# Nanobody mutations at the surface of a fungal Pop8-like protein

Target sequence: MPSLKTSYHYIRFSVSPPTSDALKIRKTVQDALMQSFGLVAANTYMDVLWLAEDGSEIVLRVGESDASNVMVAVTTSTSSPRLSVTRESPFLPSLLASNINL

Starting nanobody (VHH) sequence: DVQLVESGGGLVQPGGSLRLSCAASGRTFSILYMGWFRQAPGKEREFIGAIDWETGDTYYALSEKGRFTISRDNSKNTLYLQMNSLRPEDTAVYYCAALTLNRVKYRLKNYWGQGTLVTVSS

The predicted pose of the binder on its target:
């Protein structure tokens, strides 16, 4: 399709125990994807947009078509830190509450 | 840091059209979204819509009924709001906003313009 529209999805996770190392959280998500969907899924695009000061929350940007798989993988994972989906949207500002500057 | 300057406000008759501009400068590579808000006297600031600065995808408030169109010119780092079929209830101060990301610190920050007044009156 010559005019393919690039679309993203945004997922806000709680993080327990709090983790201030974004690379560790990325690896947790990659490992969850590997466990649920195999090696190719572990290379799914993801970008960290926001990490709470206390390490208790994170917002990831993923491709629109990958969002379901990311959320399923993370929800079924038993690894640490535990990530739980609190909100998700194709529109980033809708995820931001008063505790994120918006 | 990002600076935003709105222009194009003024007095217009009901049924008229007006195009607002918002020029962004500074660390514009950090911009994720730009958008428009308005605030009528005695009311809370109201979201109109936004554009993803990377993809060009537009998002409008649920209350928006298609009279307003958001667009951009990336070569000029400028956001636009085309307002058609204007009504007296559209009278407000219109604000441009930018949502930026600091990728080193993983922080999101809003920047606001000074606002431009639009008055719709006979």
């Amino acid at each position: 399709m010559p005019s393919l529209k690039t679309s993203y999805h945004y997922i806000r996770f709680s993080v327990s125990p709090p983790t201030s190392d974004a690379l560790k959280i990325r690896k947790t998500v990659q490992d969850a994807l590997m466990q649920s969907f195999g090696l190719v899924a572990a290379n799914t695009y993801m970008d960290v947009l926001w990490l709470a000061e206390d390490g208790s929350e994170i917002v990831l940007r993923v491709g629109e078509s990958d969002a379901s798989n990311v959320m399923v993988a993370v929800t079924t994972s038993t690894s640490s830190p535990r990530l739980s989906v609190t909100r998700e949207s194709p529109f980033l500002p809708s995820l931001l509450a008063s505790n994120i500057n918006l | 840091d990002v600076q935003l300057v709105e222009s194009g406000g003024g007095l217009v008759q009901p049924g008229g059209s007006l195009r607002l501009s918002c020029a962004a400068s500074g660390r514009t590579f950090s911009i994720l979204y730009m958008g428009w808000f308005r605030q009528a006297p005695g009311k809370e600031r109201e979201f109109i819509g936004a554009i993803d600065w990377e993809t060009g995808d537009t998002y409008y408030a649920l209350s928006e009924k298609g009279r307003f169109t958001i667009s951009r010119d990336n070569s000029k780092n400028t956001l636009y709001l085309q307002m058609n079929s204007l009504r007296p209830e559209d009278t407000a101060v219109y604000y441009c906003a930018a949502l930026t990301l600091n990728r080193v610190k993983y922080r999101l920050k809003n920047y606001w313009g000074q606002g431009t007044l639009v008055t719709v009156s006979s």

The target is a Ribonucleases P/MRP subunit Pop8-like domain-containing protein from Agaricomycetes. Its binding site includes strand residues Y8, Y10, D47 to L51 and R61, helix residues A22, L92, P93 and L96, and loop residues such as K5, F91 and L102.

Every mutation is in the binder, and each variant is compared with the baseline, the best design so far. Numbering runs sequentially along each chain and follows no antibody scheme. All structures and outcomes here are computed predictions rather than measurements.

## 1. E54I

Q: Consider E54I, in CDR2. Does it raise, lower or preserve binding to the target?

A: It lowers predicted binding. The binder's E54 forms a salt bridge with target R61 and both hydrogen-bonds to and rests against target Y8. Isoleucine keeps no stable contact, probably because it offers neither a charge nor a hydrogen-bonding group.

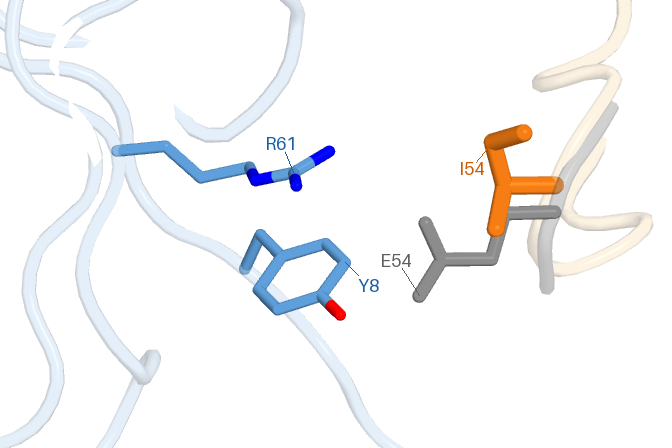
E54I beside target Y8 and R61, with the old side chain in gray, the new one in orange and target residues in blue. Each close-up shows one of several predicted models, with close polar atoms joined by dashes; some don't hold up in repeat predictions, and the text doesn't count them.

## 2. Y106I

Q: Is Y106I, in CDR3, an upgrade over the baseline?

A: No, it is predicted to be a large downgrade. The binder's Y106 lies against target A22, V48 and W50, while its backbone hydrogen-bonds to that of target L51. With isoleucine, the binder cannot be placed reliably, suggesting that a branched hydrocarbon cannot stand in for the broad ring.

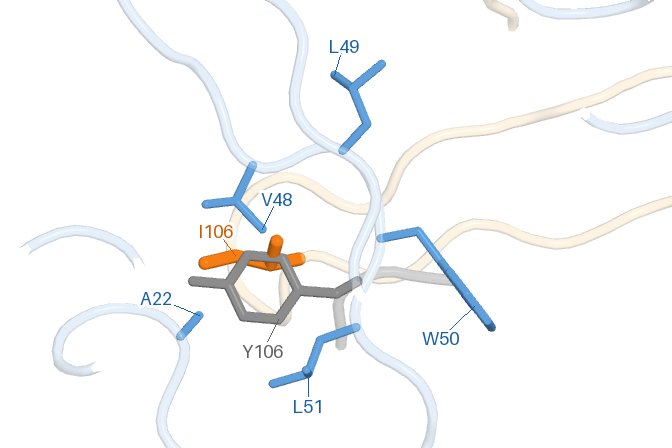
Y106I with target A22 and V48 to L51.

## 3. D52N

Q: What happens to binding when the binder carries D52N in CDR2?

A: Predicted binding stays about level. The binder's D52 only grazes target Y10, whereas asparagine hydrogen-bonds to it. Meanwhile, binder E54 loses its hydrogen bond and packing with target Y8, so gain and loss may cancel. The baseline keeps aspartate.

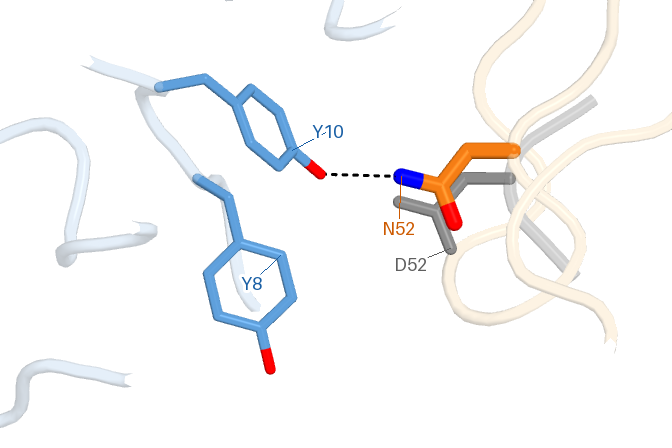
D52N with target Y8 and Y10.

## 4. L108M

Q: Does L108M, in CDR3, enhance binding to the target?

A: No, it reduces modelled binding. The binder's L108 nestles against target W50, L96 and I100. Methionine loses the last of these, and binder N110 loses its hydrogen bond to the backbone of target N101. The flexible, unbranched chain may fit this nonpolar patch less snugly.

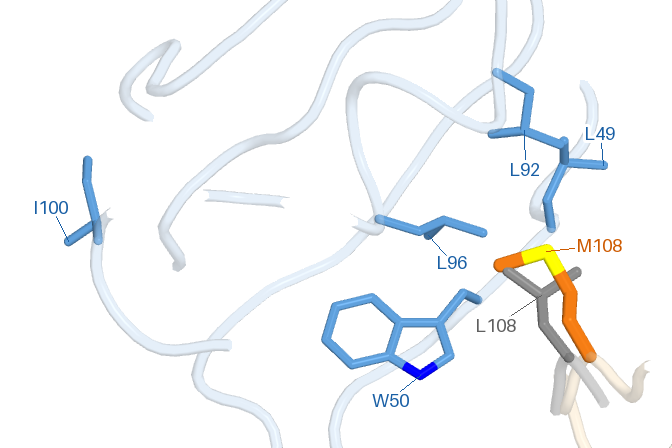
L108M with target L49, W50, L92, L96 and I100.

## 5. E54V

Q: How would you describe the impact of E54V on binding?

A: Strongly negative, by prediction. No dependable arrangement of the complex emerges, so its contacts cannot be read. Valine is short and nonpolar, and presumably cannot replace glutamate's polar links to target Y8 and R61.

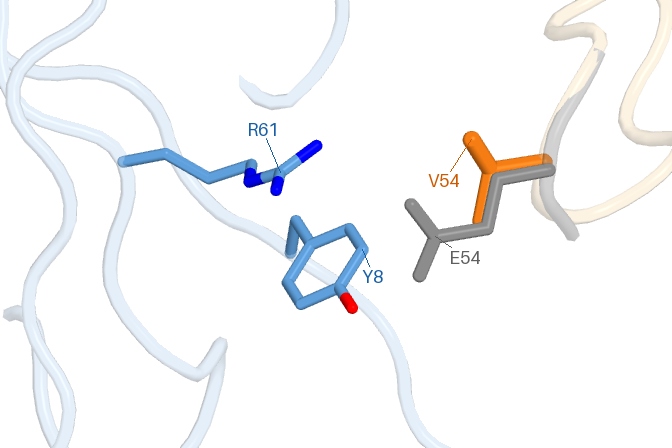
E54V with target Y8 and R61.

## 6. Y106T

Q: True or false: Y106T would cost the binder some of its binding.

A: True, and the predicted loss is large. The binder's position on the target becomes uncertain. Threonine has a hydroxyl, as tyrosine does, but is probably too small to cover target A22, V48 and W50.

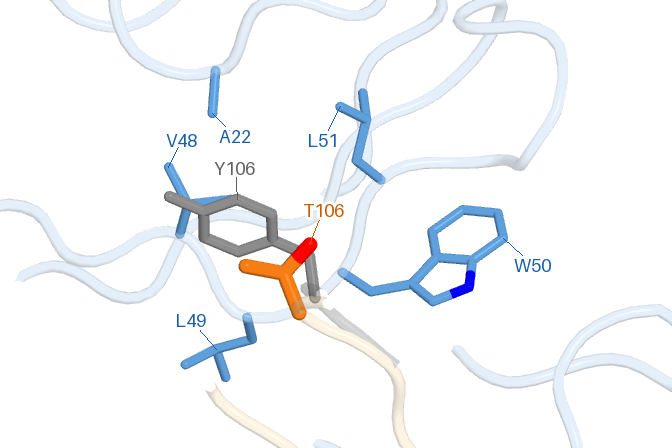
Y106T laid onto the baseline's pose, with target A22 and V48 to L51.

## 7. A50G

Q: Consider A50G, in CDR2. Does it raise, lower or preserve binding?

A: It lowers computed binding. The methyl group of binder A50 sits against target F91, and glycine gives up that contact. Binder R107 gains packing with target E53, but binder E54 lets go of target Y8, and binder N110 loses its bond to target N101. Both the missing methyl and a looser backbone may contribute.

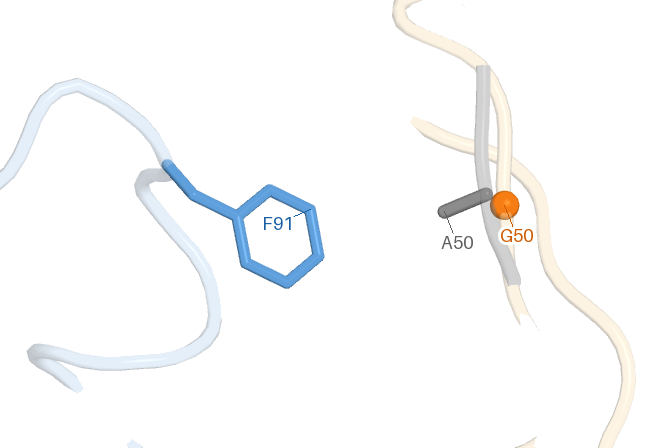
A50G with target F91.

## 8. E54W

Q: Is E54W an upgrade over the baseline?

A: No, the prediction is a steep downgrade, with no trustworthy placement of the binder. Tryptophan cannot form glutamate's salt bridge with target R61, and its bulk may be awkward beside target Y8. Isoleucine, valine and tryptophan all fare poorly, which points to the lost carboxylate as their shared problem.

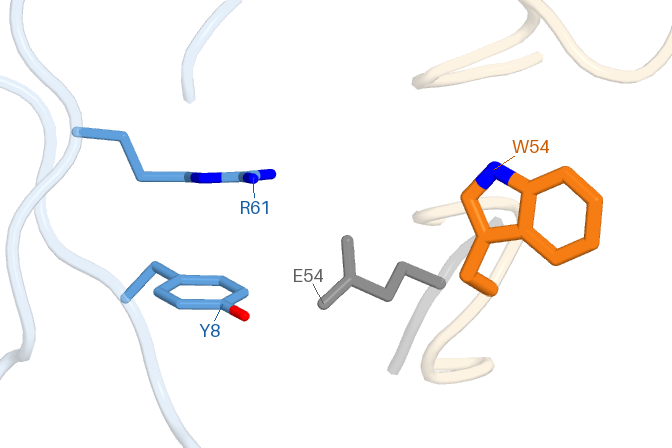
E54W with target Y8 and R61.

## 9. Y106D

Q: What happens to binding when the binder carries Y106D?

A: Binding is expected to deteriorate sharply, and the complex cannot be modelled with confidence. Aspartate would bring a charge to the nonpolar surface of target A22, V48 and W50. Like isoleucine and threonine, it also lacks the ring that seems to matter here.

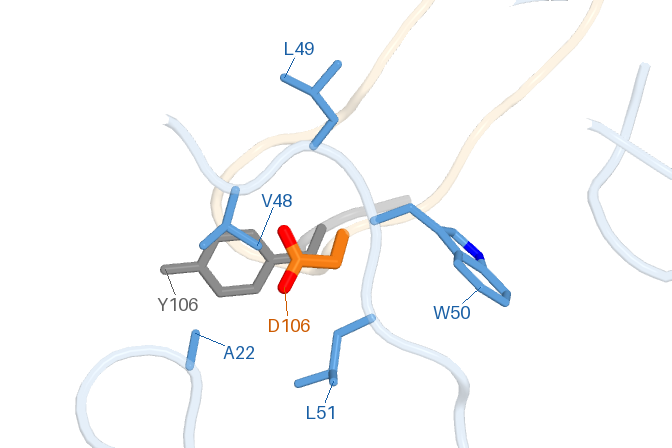
Y106D laid onto the baseline's pose, with target A22 and V48 to L51.

## 10. N110R

Q: Does N110R, in CDR3, enhance binding to the target?

A: Yes, it enhances predicted binding. The binder's N110 hydrogen-bonds to the backbone of target N101 and L102 and leans on the latter. Arginine keeps only the packing, while binder R107 gains contact with target E53. Since hydrogen bonds are lost, the contacts do not readily explain the gain. N110R joins the baseline.

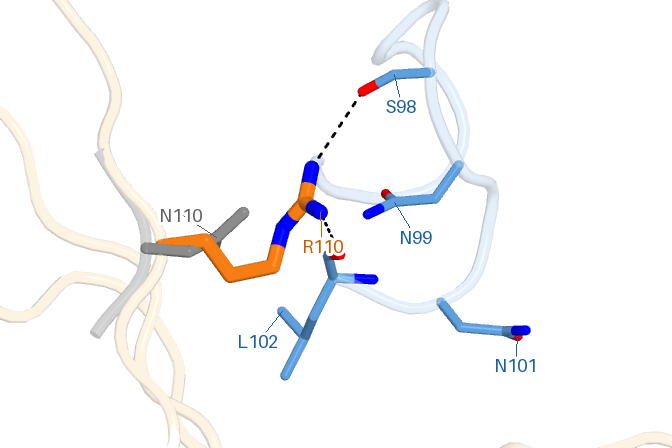
N110R with target S98, N99, N101 and L102.

## 11. Y33F

Q: How would you describe the impact of Y33F, in CDR1, on binding?

A: Positive, by prediction. The binder's Y33 hydrogen-bonds to target Y10 and presses against target F91, L92 and P93. Phenylalanine keeps that packing and trades the hydrogen bond for nonpolar contact with target Y10, while binder L99 now reaches target P93. This largely hydrophobic patch seems to prefer a ring without the hydroxyl. Y33F is carried forward alongside N110R.

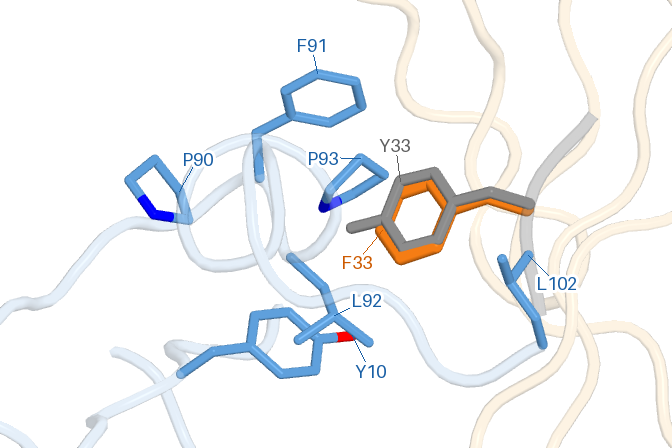
Y33F with target Y10, P90 to P93 and L102.

## 12. L101V

Q: True or false: L101V, in CDR3, would cost the binder some of its binding.

A: False; it gains predicted binding. Leucine and valine both rest on target L49, so the contacts leave the difference unexplained. The shorter side chain may simply sit more comfortably. L101V enters the baseline with Y33F and N110R.

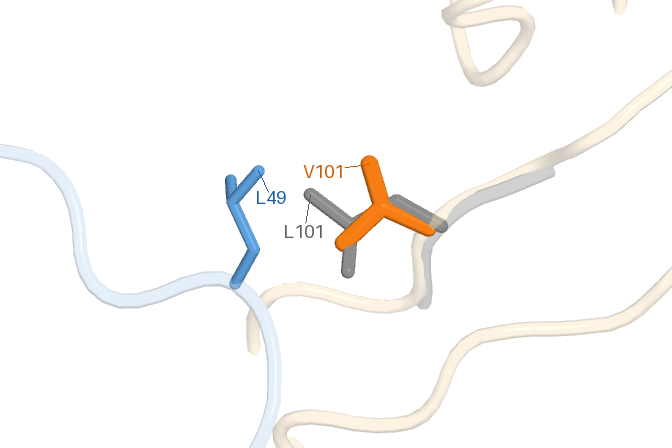
L101V with target L49.

## 13. R107F

Q: Consider R107F, in CDR3. Does it raise, lower or preserve binding?

A: It roughly preserves modelled binding. The binder's R107 hydrogen-bonds to the backbone of target L51, whereas phenylalanine merely brushes target L49 and W50. That bond appears to add little overall. The baseline is unchanged.

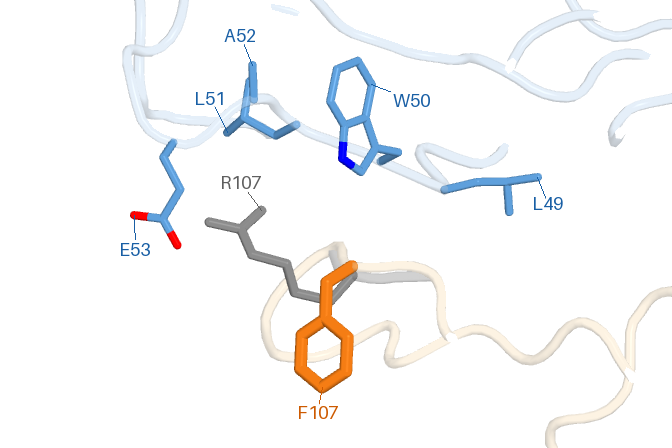
R107F with target L49 to E53.

## 14. L108F

Q: Is L108F an upgrade over the baseline?

A: No, it is predicted to be a sideways move. In this baseline, binder L108 contacts target W50 and L96. Phenylalanine adds target L49, V59 and L92, and binder Y106 also picks up target L49. The wider contact brings no clear benefit, perhaps because fitting the ring has its own cost. Leucine stays.

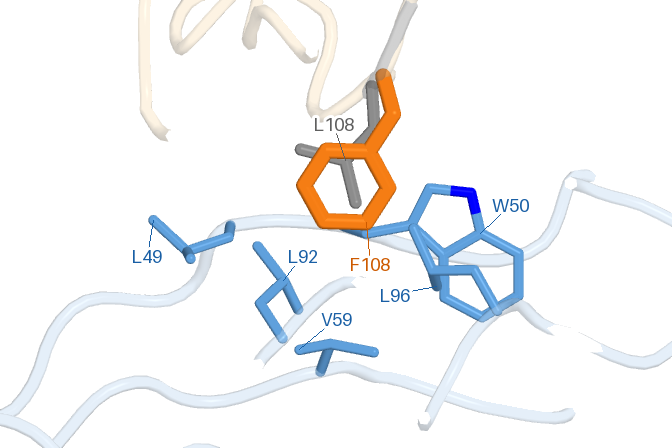
L108F with target L49, W50, V59, L92 and L96.

## 15. L32K

Q: What happens to binding when the binder carries L32K in CDR1?

A: Predicted binding deteriorates greatly. The binder's L32 only skims target L49, R61 and L92, and lysine finds no lasting contact. Binder E54 also loses its hold on target Y8, and binder D57 its hydrogen bond to target S7. A positive charge near target R61 and the two leucines may unsettle neighboring CDR2.

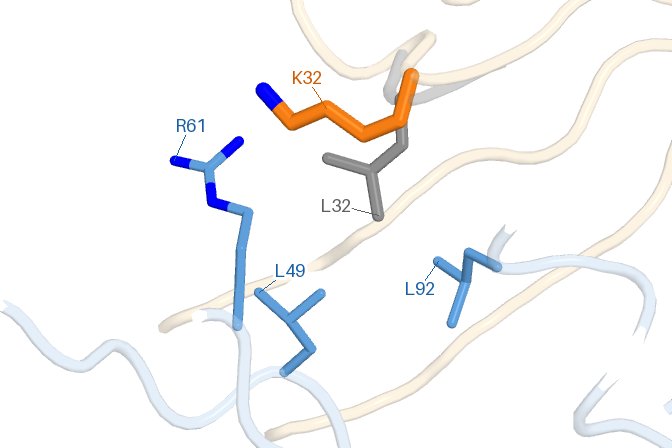
L32K with target L49, R61 and L92.

## 16. K109E

Q: Does K109E, in CDR3, enhance binding to the target?

A: No, computed binding is essentially unaltered. The binder's K109 has only a glancing contact with target L102, and glutamate makes none that persists. Tolerance of a charge reversal suggests a peripheral position. The baseline keeps lysine.

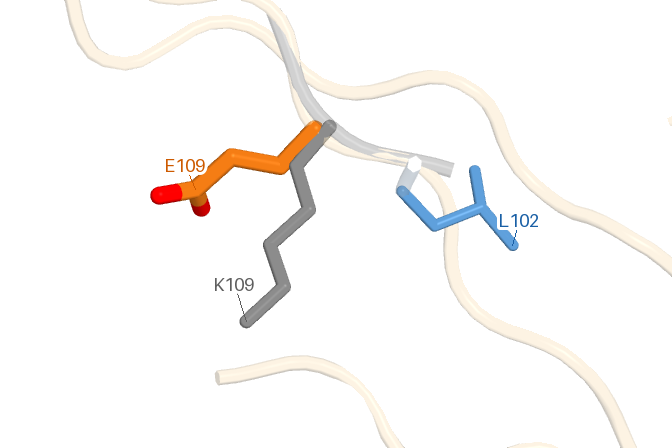
K109E with target L102.

## 17. R107S

Q: How would you describe the impact of R107S on binding?

A: Negligible, by prediction. Serine gives up arginine's hydrogen bond to the backbone of target L51 and lightly touches target L49 and W50. A small polar residue and a large aromatic one both match arginine, so this side chain probably matters little. R107S is not carried forward.

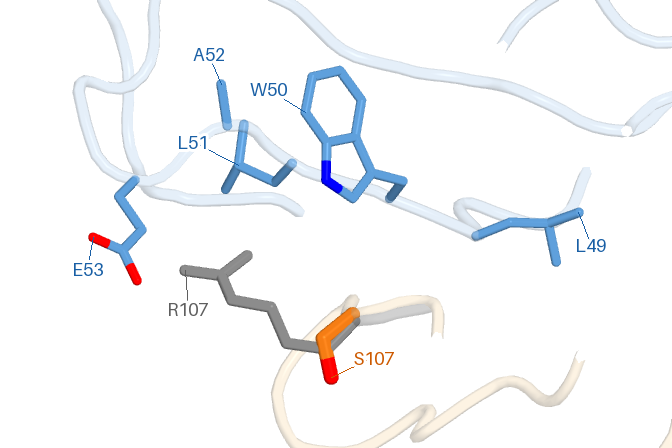
R107S with target L49 to E53.

## 18. D52N

Q: True or false: D52N would cost the current baseline some of its binding.

A: False; predicted binding is retained, as in variant 3. The binder's D52 scarcely reaches target Y8 and Y10, and asparagine again hydrogen-bonds to the latter. Binder E54 loses its contacts with target Y8, and binder D57 its bond to target S7, apparently offsetting the gain. The baseline stands.

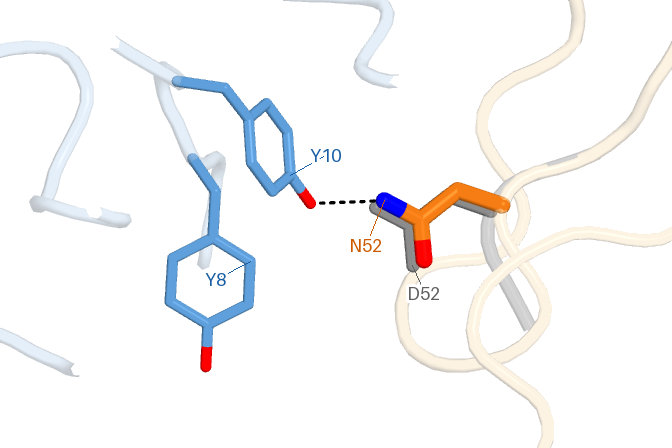
D52N with target Y8 and Y10.

## The final design and what the target wants

The best design carries Y33F, L101V and N110R. It is predicted to bind far better than the starting design, and its interface is modelled with confidence.

Final sequence: DVQLVESGGGLVQPGGSLRLSCAASGRTFSILFMGWFRQAPGKEREFIGAIDWETGDTYYALSEKGRFTISRDNSKNTLYLQMNSLRPEDTAVYYCAALTVNRVKYRLKRYWGQGTLVTVSS

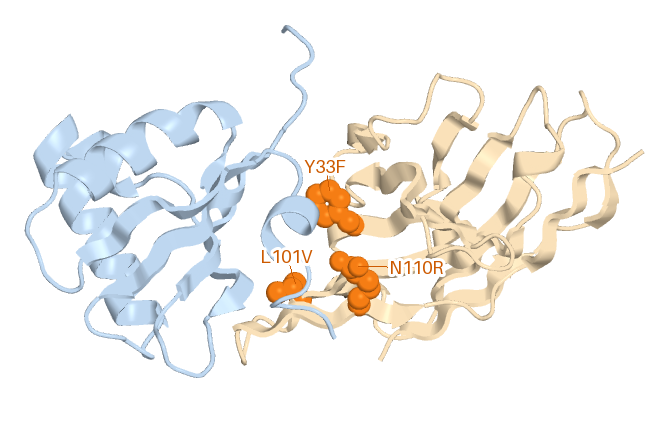
The whole final complex, with the target in pale blue, the binder in pale orange and the side chains that differ from the start as orange spheres.

The predictions favor keeping two binder anchors: the ring of Y106 against target A22, V48 and W50, and the carboxylate of E54 beside target Y8 and R61. Binder D57 and R103 also form salt bridges, with target K5 and D47 respectively, though no variant tests them.

Around these anchors, the predictions favor well-fitted nonpolar side chains. Binder F33 and A50 meet target F91, together with the untested binder F47 and Y59. Valine suits binder position 101 against target L49, and leucine or phenylalanine suits position 108 against target W50 and L96. Near target L102, arginine is preferred to asparagine at binder position 110. Binder positions 52, 107 and 109 tolerate the mutations tried.

The predictions argue against replacing either anchor, and against glycine at binder position 50, methionine at 108 or lysine at 32. They also caution against judging by contacts alone: an extra hydrogen bond or a larger ring may add nothing, while a residue that hardly touches the target can be costly to change.